The target is a siderophore-interacting protein from Microbacterium.

Target sequence: MGWTGYGLHWHPGDAGRFLIIADETAFPAVRGILDSLGPDARAEVILECGHPADDLISPAAPDTTRVHRVLRDAPDSTAIERAVHAWGATHGASAREDTAFYAWIAGESGMTTGIRRYLTSDLGIPKDRVSFLGYWRRGGPLVG

Starting antibody Fv, each chain numbered sequentially: VH: QVQLQQSGPELVRPGASVKMSCKASGYTFTDYYMHWVKQRPGQALEWIGMIYPKEGYPTLNQKFRGKATLNVDKSSNTAYMQLSSLTSEDSAVYYCARLTDEDDYWGQGTTLTVSS VL: DIQMTQSPASLSASVGETVTITCRASENIFDYLTWYQQKQGKSPQLLVYNADYLSEGVPSRFSGSGSGTQFSLKINSLQPEDFGGYFCQHFDIDYFTFGGGTKLEVK

Folding the sequences together gives this model.
């Protein structure tokens, strides 16, 4: 059975320009998504890690992909949000008008919700071109 | 009608510091990064860095860490760059610019001369 | 960090000639490449964005091409106002890089 994105909230349609934003908890899903992309796609990946050695995506990134790694600078780091804001300052207007653009955000629930709000409300990217999935929540229940 | 108005030319001594300004008008200042670019006479453009006015967070070219400091004043729509420990190598025209993937707006440039 | 190699550094040509300026990136930058023109004593001005789109008001004798690591700016049938400086620029999320520039001078 080929990769279909089932259960990942990955519904890009015929998109060919991707923004993928994730922390370590989503790296297996990121790899699956990147492996599923055709040769004409281009993907920008913004990864949040606690440590450079945790970035298992960059060493194996395909030619369709550019990876920007962001290190946490505090327990409640906003470094990845700042990187996304930098991306948006350069690309936001063009992405809003590009029907081939699709964004996927996965990881800590506050981060995914905040970045989704930035892309859709501040940049005006249509909601059907932005997907997000919270894998965990900071300060949430202990896994027992 | 986006305009970036830079402060006037500066003549300073080696070892001093200088602060130059870039006043923005015609757009929402907090929505776009402000870039700073150095150009020595007859030479290429060098990217110094950028600052996000909404949060005041700067990003610098590593070459300019310790040399340049970027700030903004949101109430006056003005970006600032301070250069420290000046040497003759800092003599140049400095531009502020609003750059995206599809458009550009440049200030007129500030000429800095570092002279004994 | 991505390095941009622009060539030639200097170019002499006559009015009416066609010239080509190149930029090479040290790694794949998709089409994230901008061309600027800078006339003597003036600020840079955008010519080409996203490798091959002309900025508003730029004459059709200018054209950009390329993707990945190899990019060109072509100027057909040079006019007197085309002499000056030309720069490529790569942009990334938190890093911007200019090529070394090309001085286009009248022969």
């Amino acid at each position: 059975m080929g990769w279909t994105g089932y259960g990942l909230h990955w519904h890009p349609g015929d998109a060919g320009r991707f923004l993928i934003i994730a922390d370590e908890t989503a790296f297996p899903a990121v790899r699956g998504i990147l492996d599923s992309l055709g040769p004409d796609a281009r993907a920008e990946v913004i990864l949040e890690c606690g440590h450079p050695a945790d970035d298992l995506i960059s060493p194996a990134a395909p030619d369709t992909t550019r990876v920007h790694r962001v290190l946490r600078d505090a327990p409640d780091s906003t470094a990845i949000e700042r990187a996304v804001h930098a991306w948006g300052a350069t690309h936001g207007a063009s992405a809003r008008e590009d029907t081939a653009f699709y964004a996927w955000i996965a990881g800590e629930s506050g981060m995914t919700t905040g970045i989704r709000r930035y892309l859709t409300s501040d940049l005006g990217i249509p909601k059907d071109r932005v997907s997000f999935l919270g894998y965990w929540r900071r300060g949430g229940p202990l896994v027992g | 009608q986006v305009q970036l108005q830079q402060s006037g030319p500066e003549l300073v001594r080696p070892g001093a510091s200088v602060k130059m300004s870039c006043k923005a008008s015609g757009y929402t200042f907090t929505d776009y990064y402000m870039h700073w670019v150095k150009q020595r006479p007859g030479q290429a453009l060098e990217w110094i860095g950028m600052i996000y006015p909404k949060e005041g967070y700067p990003t610098l070219n590593q070459k300019f860490r310790g040399k340049a400091t970027l700030n903004v004043d949101k109430s006056s729509n003005t970006a600032y760059m301070q250069l420290s420990s000046l040497t003759s190598e800092d003599s140049a025209v400095y531009y502020c610019a609003r750059l995206t993937d599809e458009d550009d707006y440049w200030g007129q440039g500030t000429t800095l001369t570092v002279s004994s | 960090d991505i390095q941009m190699t622009q060539s030639p550094a200097s170019l002499s040509a006559s009015v009416g000639e066609t010239v080509t300026i190149t930029c090479r990136a040290s790694e794949n930058i998709f089409d994230y490449l901008t061309w600027y023109q800078q006339k003597q004593g003036k600020s840079p001005q955008l010519l080409v964005y996203n490798a091959d789109y002309l900025s508003e008001g730029v004459p059709s004798r200018f054209s950009g091409s390329g993707s990945g690591t190899q990019f060109s700016l072509k100027i057909n049938s040079l006019q007197p106002e085309d002499f000056g400086g030309y720069f490529c620029q790569h942009f990334d999320i938190d890093y911007f890089t200019f090529g070394g520039g090309t001085k286009l001078e009248v022969k």

All structures and binding changes here are computed predictions, not observations.

What does heavy K54R + light F30G + light I93L do? Heavy Lys54 grazes target Asp122, light Phe30 lies against target Arg42 and Thr64 to Arg66, and light Ile93 meets target Ile46, His68 and Ala83.

Prediction: The combination is beneficial and becomes the best design so far. Heavy Arg54 forms a salt bridge with target Asp122, and light Leu93 rests on target His68 and Trp87. These gains may outweigh the lost phenylalanine contacts.

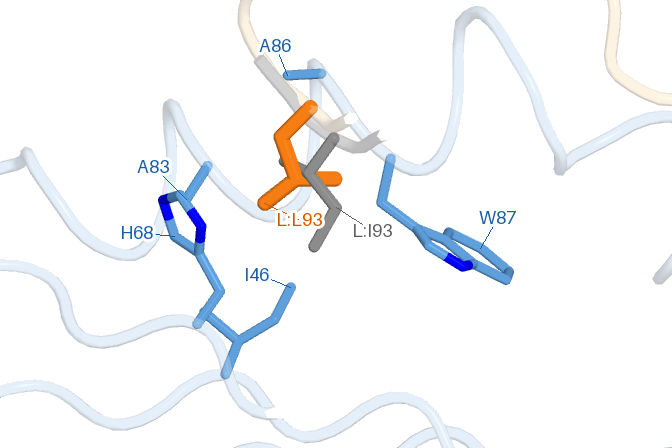
Light I93L (old side chain gray, new orange) is shown with target His68, Ala83 and Trp87 (blue). In every panel, a dashed line is a polar contact in that particular model; a bond that most other predictions lack is treated as absent in the text.

How does heavy D31G + D101N fare? Heavy Asp31 is peripheral, while heavy Asp101 in CDR-H3 pairs with target Arg17 and hydrogen-bonds to target Thr90, His91 and Ser94.

Prediction: It is strongly deleterious, and no reliable binding pose emerges. Removing the charge opposite target Arg17 is a plausible cause, though the glycine may contribute.

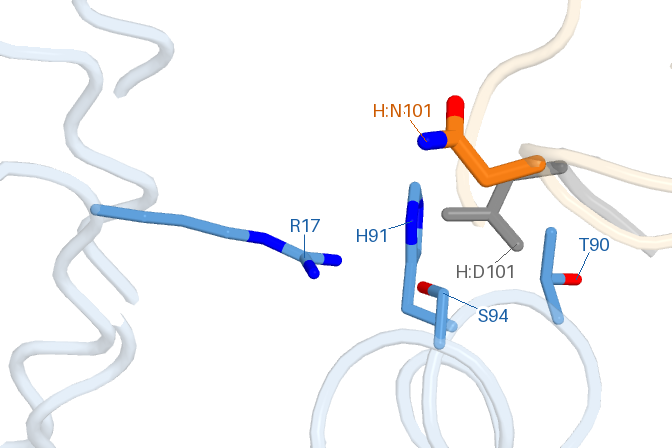
Heavy D101N is shown with target Arg17, Thr90, His91 and Ser94.

What about heavy Y32Q + light Y32W + light F91Y? Heavy Tyr32 touches target Ala93, light Tyr32 hydrogen-bonds to target Glu44, and light Phe91 covers target Thr90 and His91.

Prediction: This candidate is strongly deleterious. Light Trp32 reaches target His68 and His91 but loses the hydrogen bond, and CDR-H2 loses contacts with target His85 and Tyr118. The bulkier ring may shift the antibody.

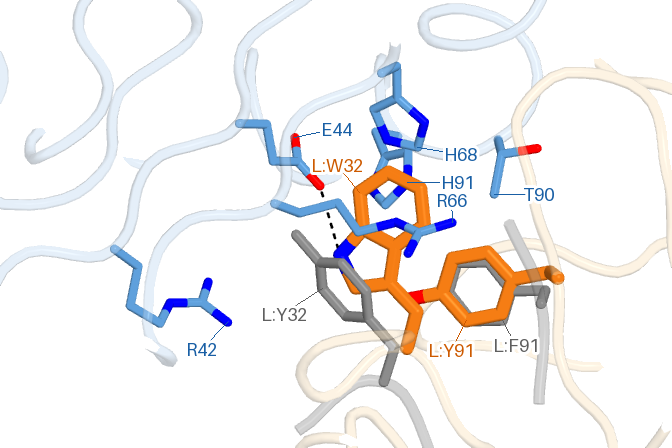
Light Y32W + F91Y appears with target Glu44, Arg66, Thr90 and His91.

What follows from heavy D31L + heavy D101E + light F91Y + light L93I? These alter a peripheral aspartate, the salt bridge to target Arg17, and CDR-L3 packing against target His68, Trp87, Thr90 and His91.

Prediction: The effect is strongly deleterious. The antibody's placement is too uncertain for contacts to explain why.

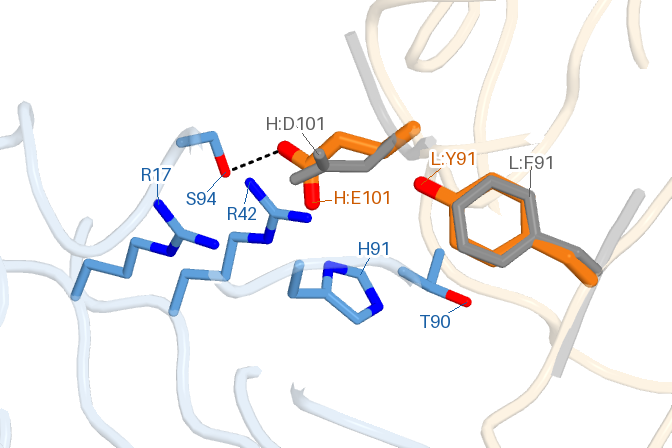
Heavy D101E + light F91Y is drawn with target Arg17, Thr90 and His91.

How does heavy E102T + light F91Y + light L93I compare? Heavy Glu102 leans on target Ser94, the light Phe91 backbone bonds to target Arg66, and light Leu93 touches target His68 and Trp87.

Prediction: It is deleterious. Light Ile93 adds target Ala83, but heavy Thr102 hardly reaches target Ser94, and the backbone bond disappears. A looser fit around target Arg66 and Ser94 may be responsible.

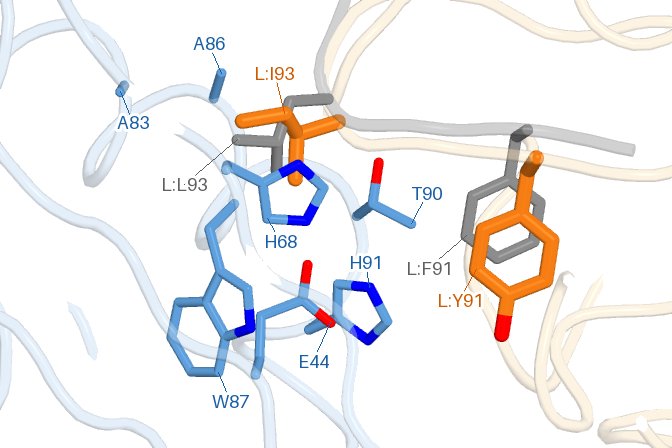
Light L93I + F91Y is shown with target His68, Trp87, Thr90 and His91.

What happens with heavy D31L + Y52D? Heavy Asp31 skims target Asp122, while heavy Tyr52 lies against target His85 and Ala89 and hydrogen-bonds to target Tyr118.

Prediction: The pair is beneficial and is carried forward. Heavy Leu31 packs against target Asp122, perhaps helping by removing repulsion between two acids. Heavy Asp52 makes little contact, but heavy Tyr33 now reaches target His85, and heavy Arg54 reaches target Tyr118.

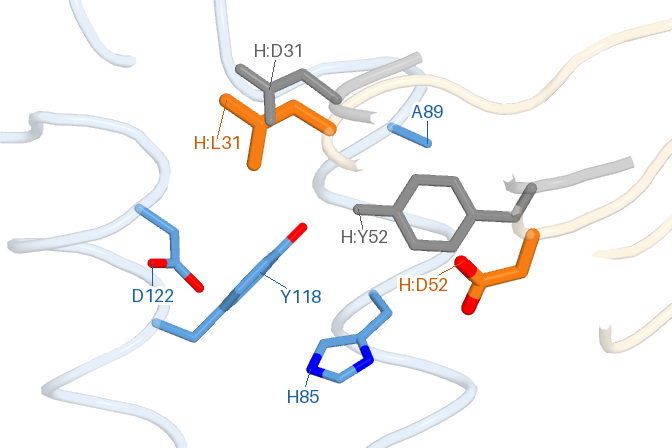
Heavy Y52D + D31L appears with target His85, Ala89, Tyr118 and Asp122.

What comes of heavy Y33H + light Y32I + light F91Y + light D94F? Heavy Tyr33 covers target His85, Ala86 and Ala89, and light Tyr32 bonds to target Glu44. Light Phe91 meets target Thr90 and His91, while light Asp94 has no lasting partner.

Prediction: Together they are beneficial, giving a new best design so far. Light Phe94 settles on target Ala83 and Ala86, whose small side chains leave room for a ring against the helix. That nonpolar contact may offset heavy His33 losing target His85 and light Ile32 losing target Glu44. Light Tyr91 keeps the same partners.

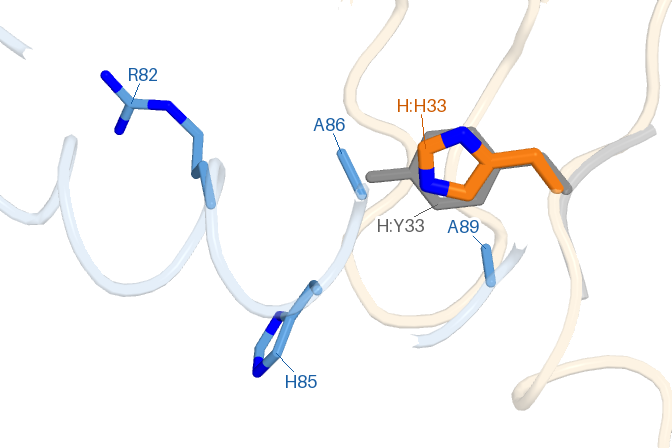
Heavy Y33H is drawn with target Arg82, His85, Ala86 and Ala89.

How does heavy L31G + R54T + Y57R + T100S perform? Heavy Leu31 and Arg54 engage target Asp122, heavy Tyr57 lies along target Arg82, and heavy Thr100 touches target Thr90.

Prediction: The set is deleterious. Heavy Ser100 keeps its contact, but the salt bridge to target Asp122 is gone and heavy Arg57 puts a positive charge beside target Arg82. Poorer charge matching is a likely reason.

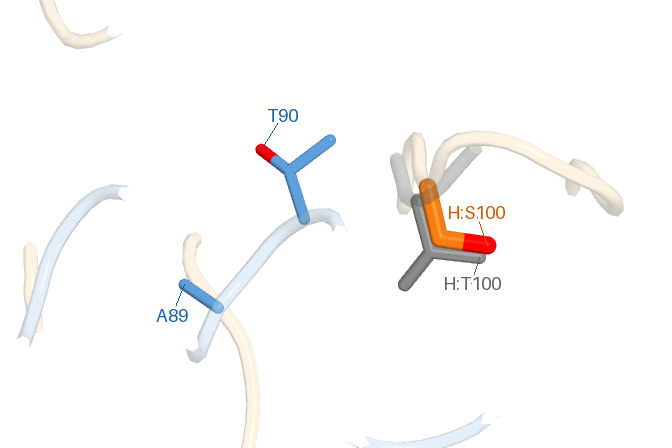
Heavy T100S is shown with target Ala89 and Thr90.

What is the effect of heavy L99M + heavy D101E + light I32T + light Y91W? Heavy Leu99 brushes target Ala89 and Thr90, heavy Asp101 pairs with target Arg17, light Ile32 touches target Arg66, and light Tyr91 covers target Thr90 and His91.

Prediction: This candidate is deleterious. Heavy Glu101 retains the salt bridge and hydrogen bonds, and the others keep their partners, so the contacts offer no clear explanation.

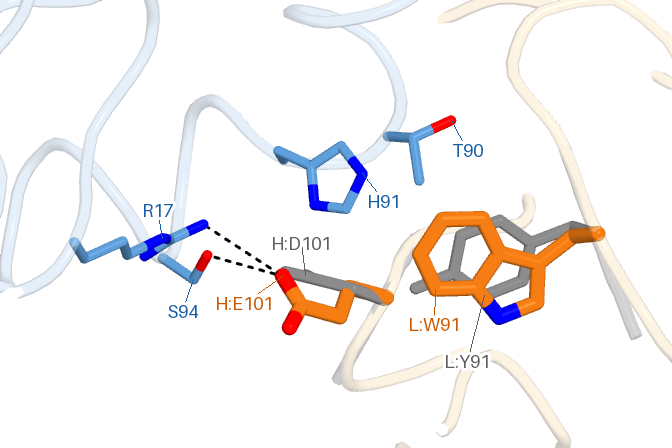
Heavy D101E + light Y91W appears with target Arg17, Thr90, His91 and Ser94.

What about heavy Y32R + heavy H33N + light I32N + light D92N? Heavy Tyr32 is marginal, and heavy His33 sits on target Ala86 and Ala89. Light Ile32 and Asp92 engage target Arg66, the aspartate also bonding to target His68.

Prediction: The result is deleterious. Both light-chain asparagines let go of target Arg66, and heavy Asn33 loses target Ala86. Neutral amides probably cannot replace the salt bridge and packing.

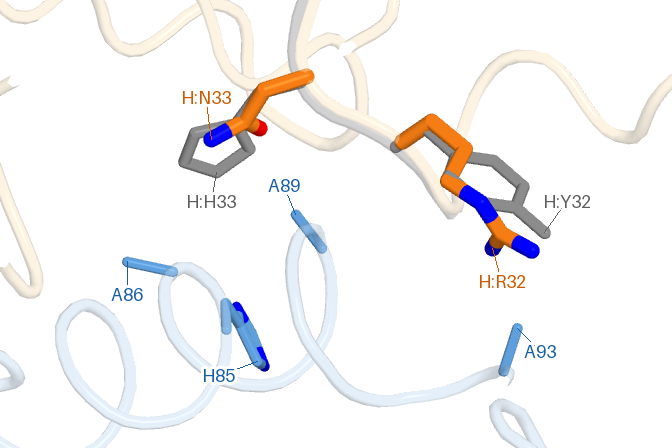
Heavy H33N + Y32R is drawn with target His85, Ala86, Ala89 and Ala93.

Where does heavy L31Y + light L93P lead? Heavy Leu31 touches target Asp122, and light Leu93 nestles among target His68, Ala83, Ala86 and Trp87.

Prediction: The pair is strongly deleterious. Heavy Tyr31 makes only glancing contact, light Pro93 trades target Ala83 for Glu44, and light Asp92 loses its hydrogen bond to target His68. Proline's constrained backbone may distort CDR-L3.

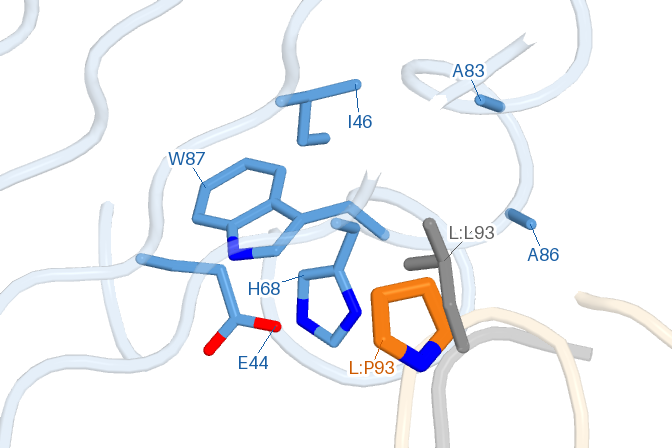
Light L93P is shown with target Glu44, His68, Ala83 and Trp87.

How does heavy L31F + heavy R54K + heavy D101Y + light Y91N fare? The original residues supply salt bridges to target Asp122 and Arg17, plus packing against target Asp122, Thr90 and His91.

Prediction: It is strongly deleterious, with no dependable model of the complex. Disturbing both charged sites while removing the light-chain ring may be too much at once.

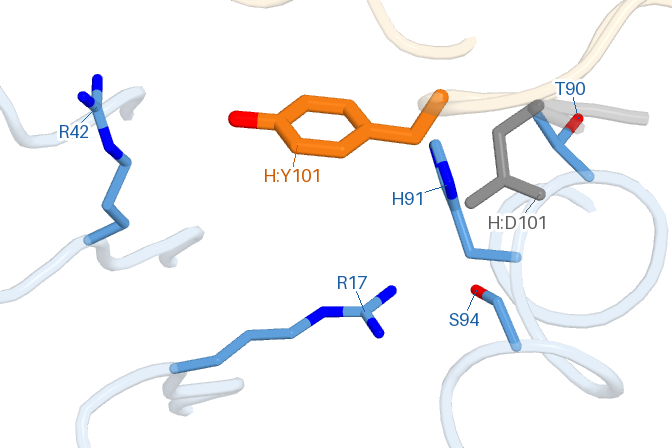
Heavy D101Y appears with target Arg17, Thr90, His91 and Ser94.

What does heavy L31K + heavy E55Y + light L93I + light F94D do? Heavy Leu31 meets target Asp122, heavy Glu55 grazes target Arg82, and light Leu93 and Phe94 share target Ala83 and Ala86.

Prediction: These mutations are deleterious. Heavy Tyr55 gains target His85, but heavy Lys31 forms no salt bridge, light Ile93 loses target Ala86 and Trp87, and light Asp94 disengages. Uncovering the nonpolar patch probably contributes.

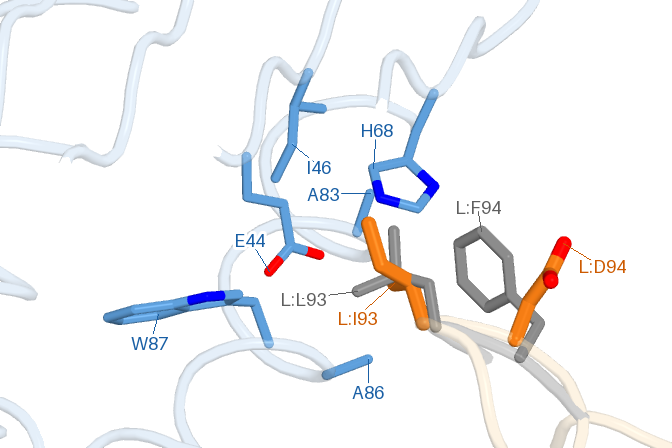
Light L93I + F94D is drawn with target His68, Ala83, Ala86 and Trp87.

What happens with heavy D52Y + light Y91F + light L93V? Heavy Asp52 scarcely meets target His85, light Tyr91 covers target Thr90 and His91, and light Leu93 spans target His68, Ala83, Ala86 and Trp87.

Prediction: The change is deleterious. Heavy Tyr52 regains target His85 and Ala89, yet heavy Arg54 loses target Tyr118. Light Val93 misses target Ala83 and Trp87, suggesting that it is too short.

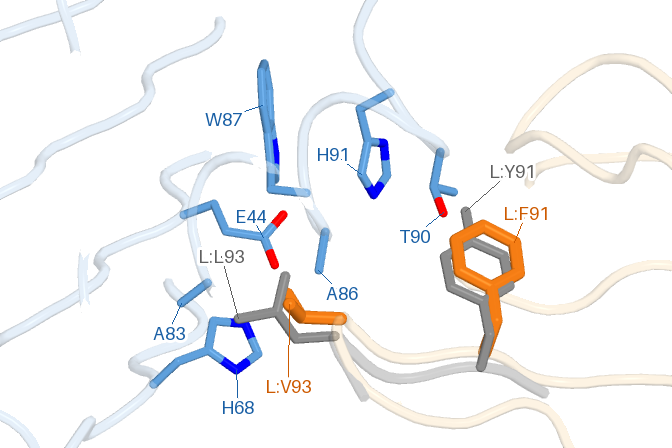
Light L93V + Y91F is shown with target His68, Ala83, Trp87 and His91.

How does heavy Y32P + heavy L99Y + light L93R + light F94S compare? Both heavy residues skim target Ala89, while both light residues cover target Ala83 and Ala86.

Prediction: This candidate is strongly deleterious and cannot be placed reliably on the target. Arginine and serine probably suit the nonpolar patch poorly, though the heavy mutations may also matter.

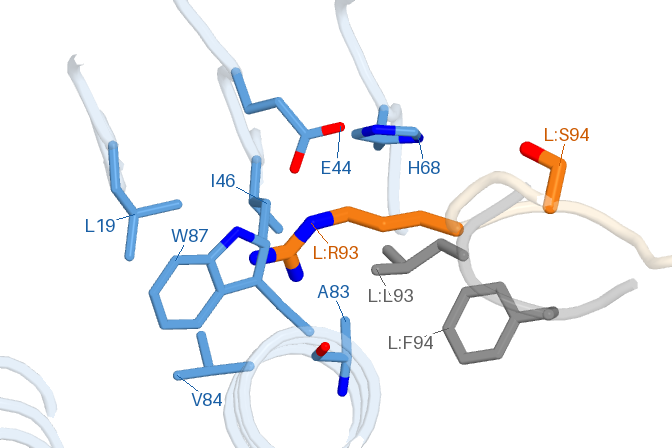
Light L93R + F94S is overlaid on the earlier design's pose, with target His68, Ala83 and Trp87.

What follows from light D31E + F94P? Light Asp31 forms a salt bridge with target Arg42, and light Phe94 rests on target Ala83 and Ala86.

Prediction: The effect is deleterious. Light Glu31 loses the bridge despite keeping the charge, light Pro94 makes no stable contact, and light Leu93 slips toward target Thr90. Both side-chain length and loop shape may be involved.

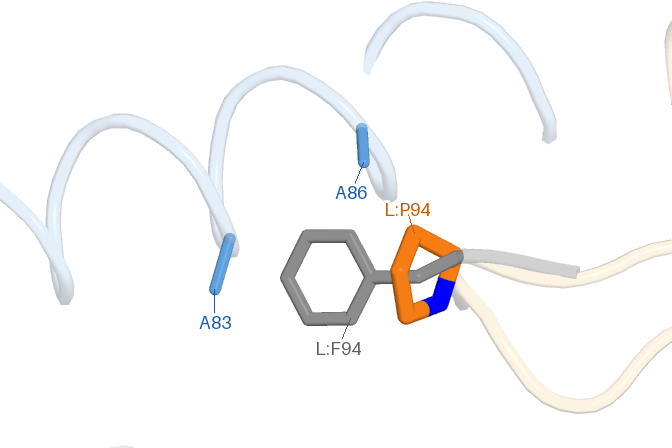
Light F94P appears with target Ala83 and Ala86.

What comes of heavy D101Y + E102L? Heavy Asp101 bonds to target Arg17, Thr90, His91 and Ser94, and heavy Glu102 touches that same serine.

Prediction: The pair is deleterious. Heavy Tyr101 keeps the backbone bond to target Thr90 but loses the salt bridge and other hydrogen bonds, while heavy Leu102 makes little contact. Packing seems a poor substitute for this polar network.

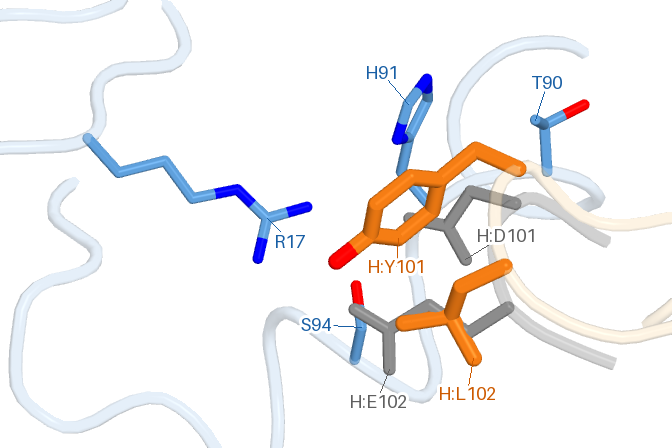
Heavy D101Y + E102L is drawn with target Arg17, Thr90, His91 and Ser94.

The best design overall carries heavy D31L + Y33H + Y52D + K54R and light F30G + Y32I + F91Y + I93L + D94F. It is predicted to be far better than the start, with a confidently modelled interface.

Final sequence: VH: QVQLQQSGPELVRPGASVKMSCKASGYTFTLYHMHWVKQRPGQALEWIGMIDPREGYPTLNQKFRGKATLNVDKSSNTAYMQLSSLTSEDSAVYYCARLTDEDDYWGQGTTLTVSS VL: DIQMTQSPASLSASVGETVTITCRASENIGDILTWYQQKQGKSPQLLVYNADYLSEGVPSRFSGSGSGTQFSLKINSLQPEDFGGYFCQHYDLFYFTFGGGTKLEVK

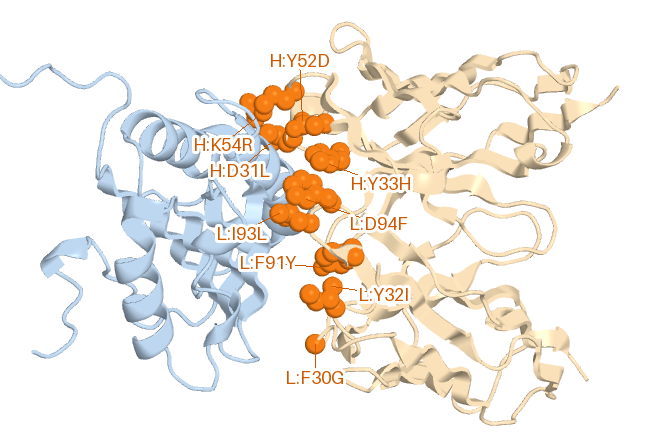
The whole final complex shows the target in pale blue, the binder in pale orange and the mutated side chains as orange spheres.

The predictions favor nonpolar packing supported by matched charges. The patch at target His68, Ala83, Ala86 and Trp87 suits leucine at light 93 and phenylalanine at light 94. Further rings cover the helix: heavy His33 on target Ala86 and Ala89, heavy Tyr57 on target Arg82, and light Tyr91 on target Thr90 and His91. Aspartates are favored at heavy 101, light 31 and light 92, facing target Arg17, Arg42 and Arg66 respectively. Target Asp122 suits arginine at heavy 54, with leucine at heavy 31 alongside.

The predictions disfavor neutralizing those salt bridges, placing a positive charge beside target Arg82, and putting proline, short or polar side chains at light 93 and 94. Because every candidate combines mutations, each of these preferences remains an inference.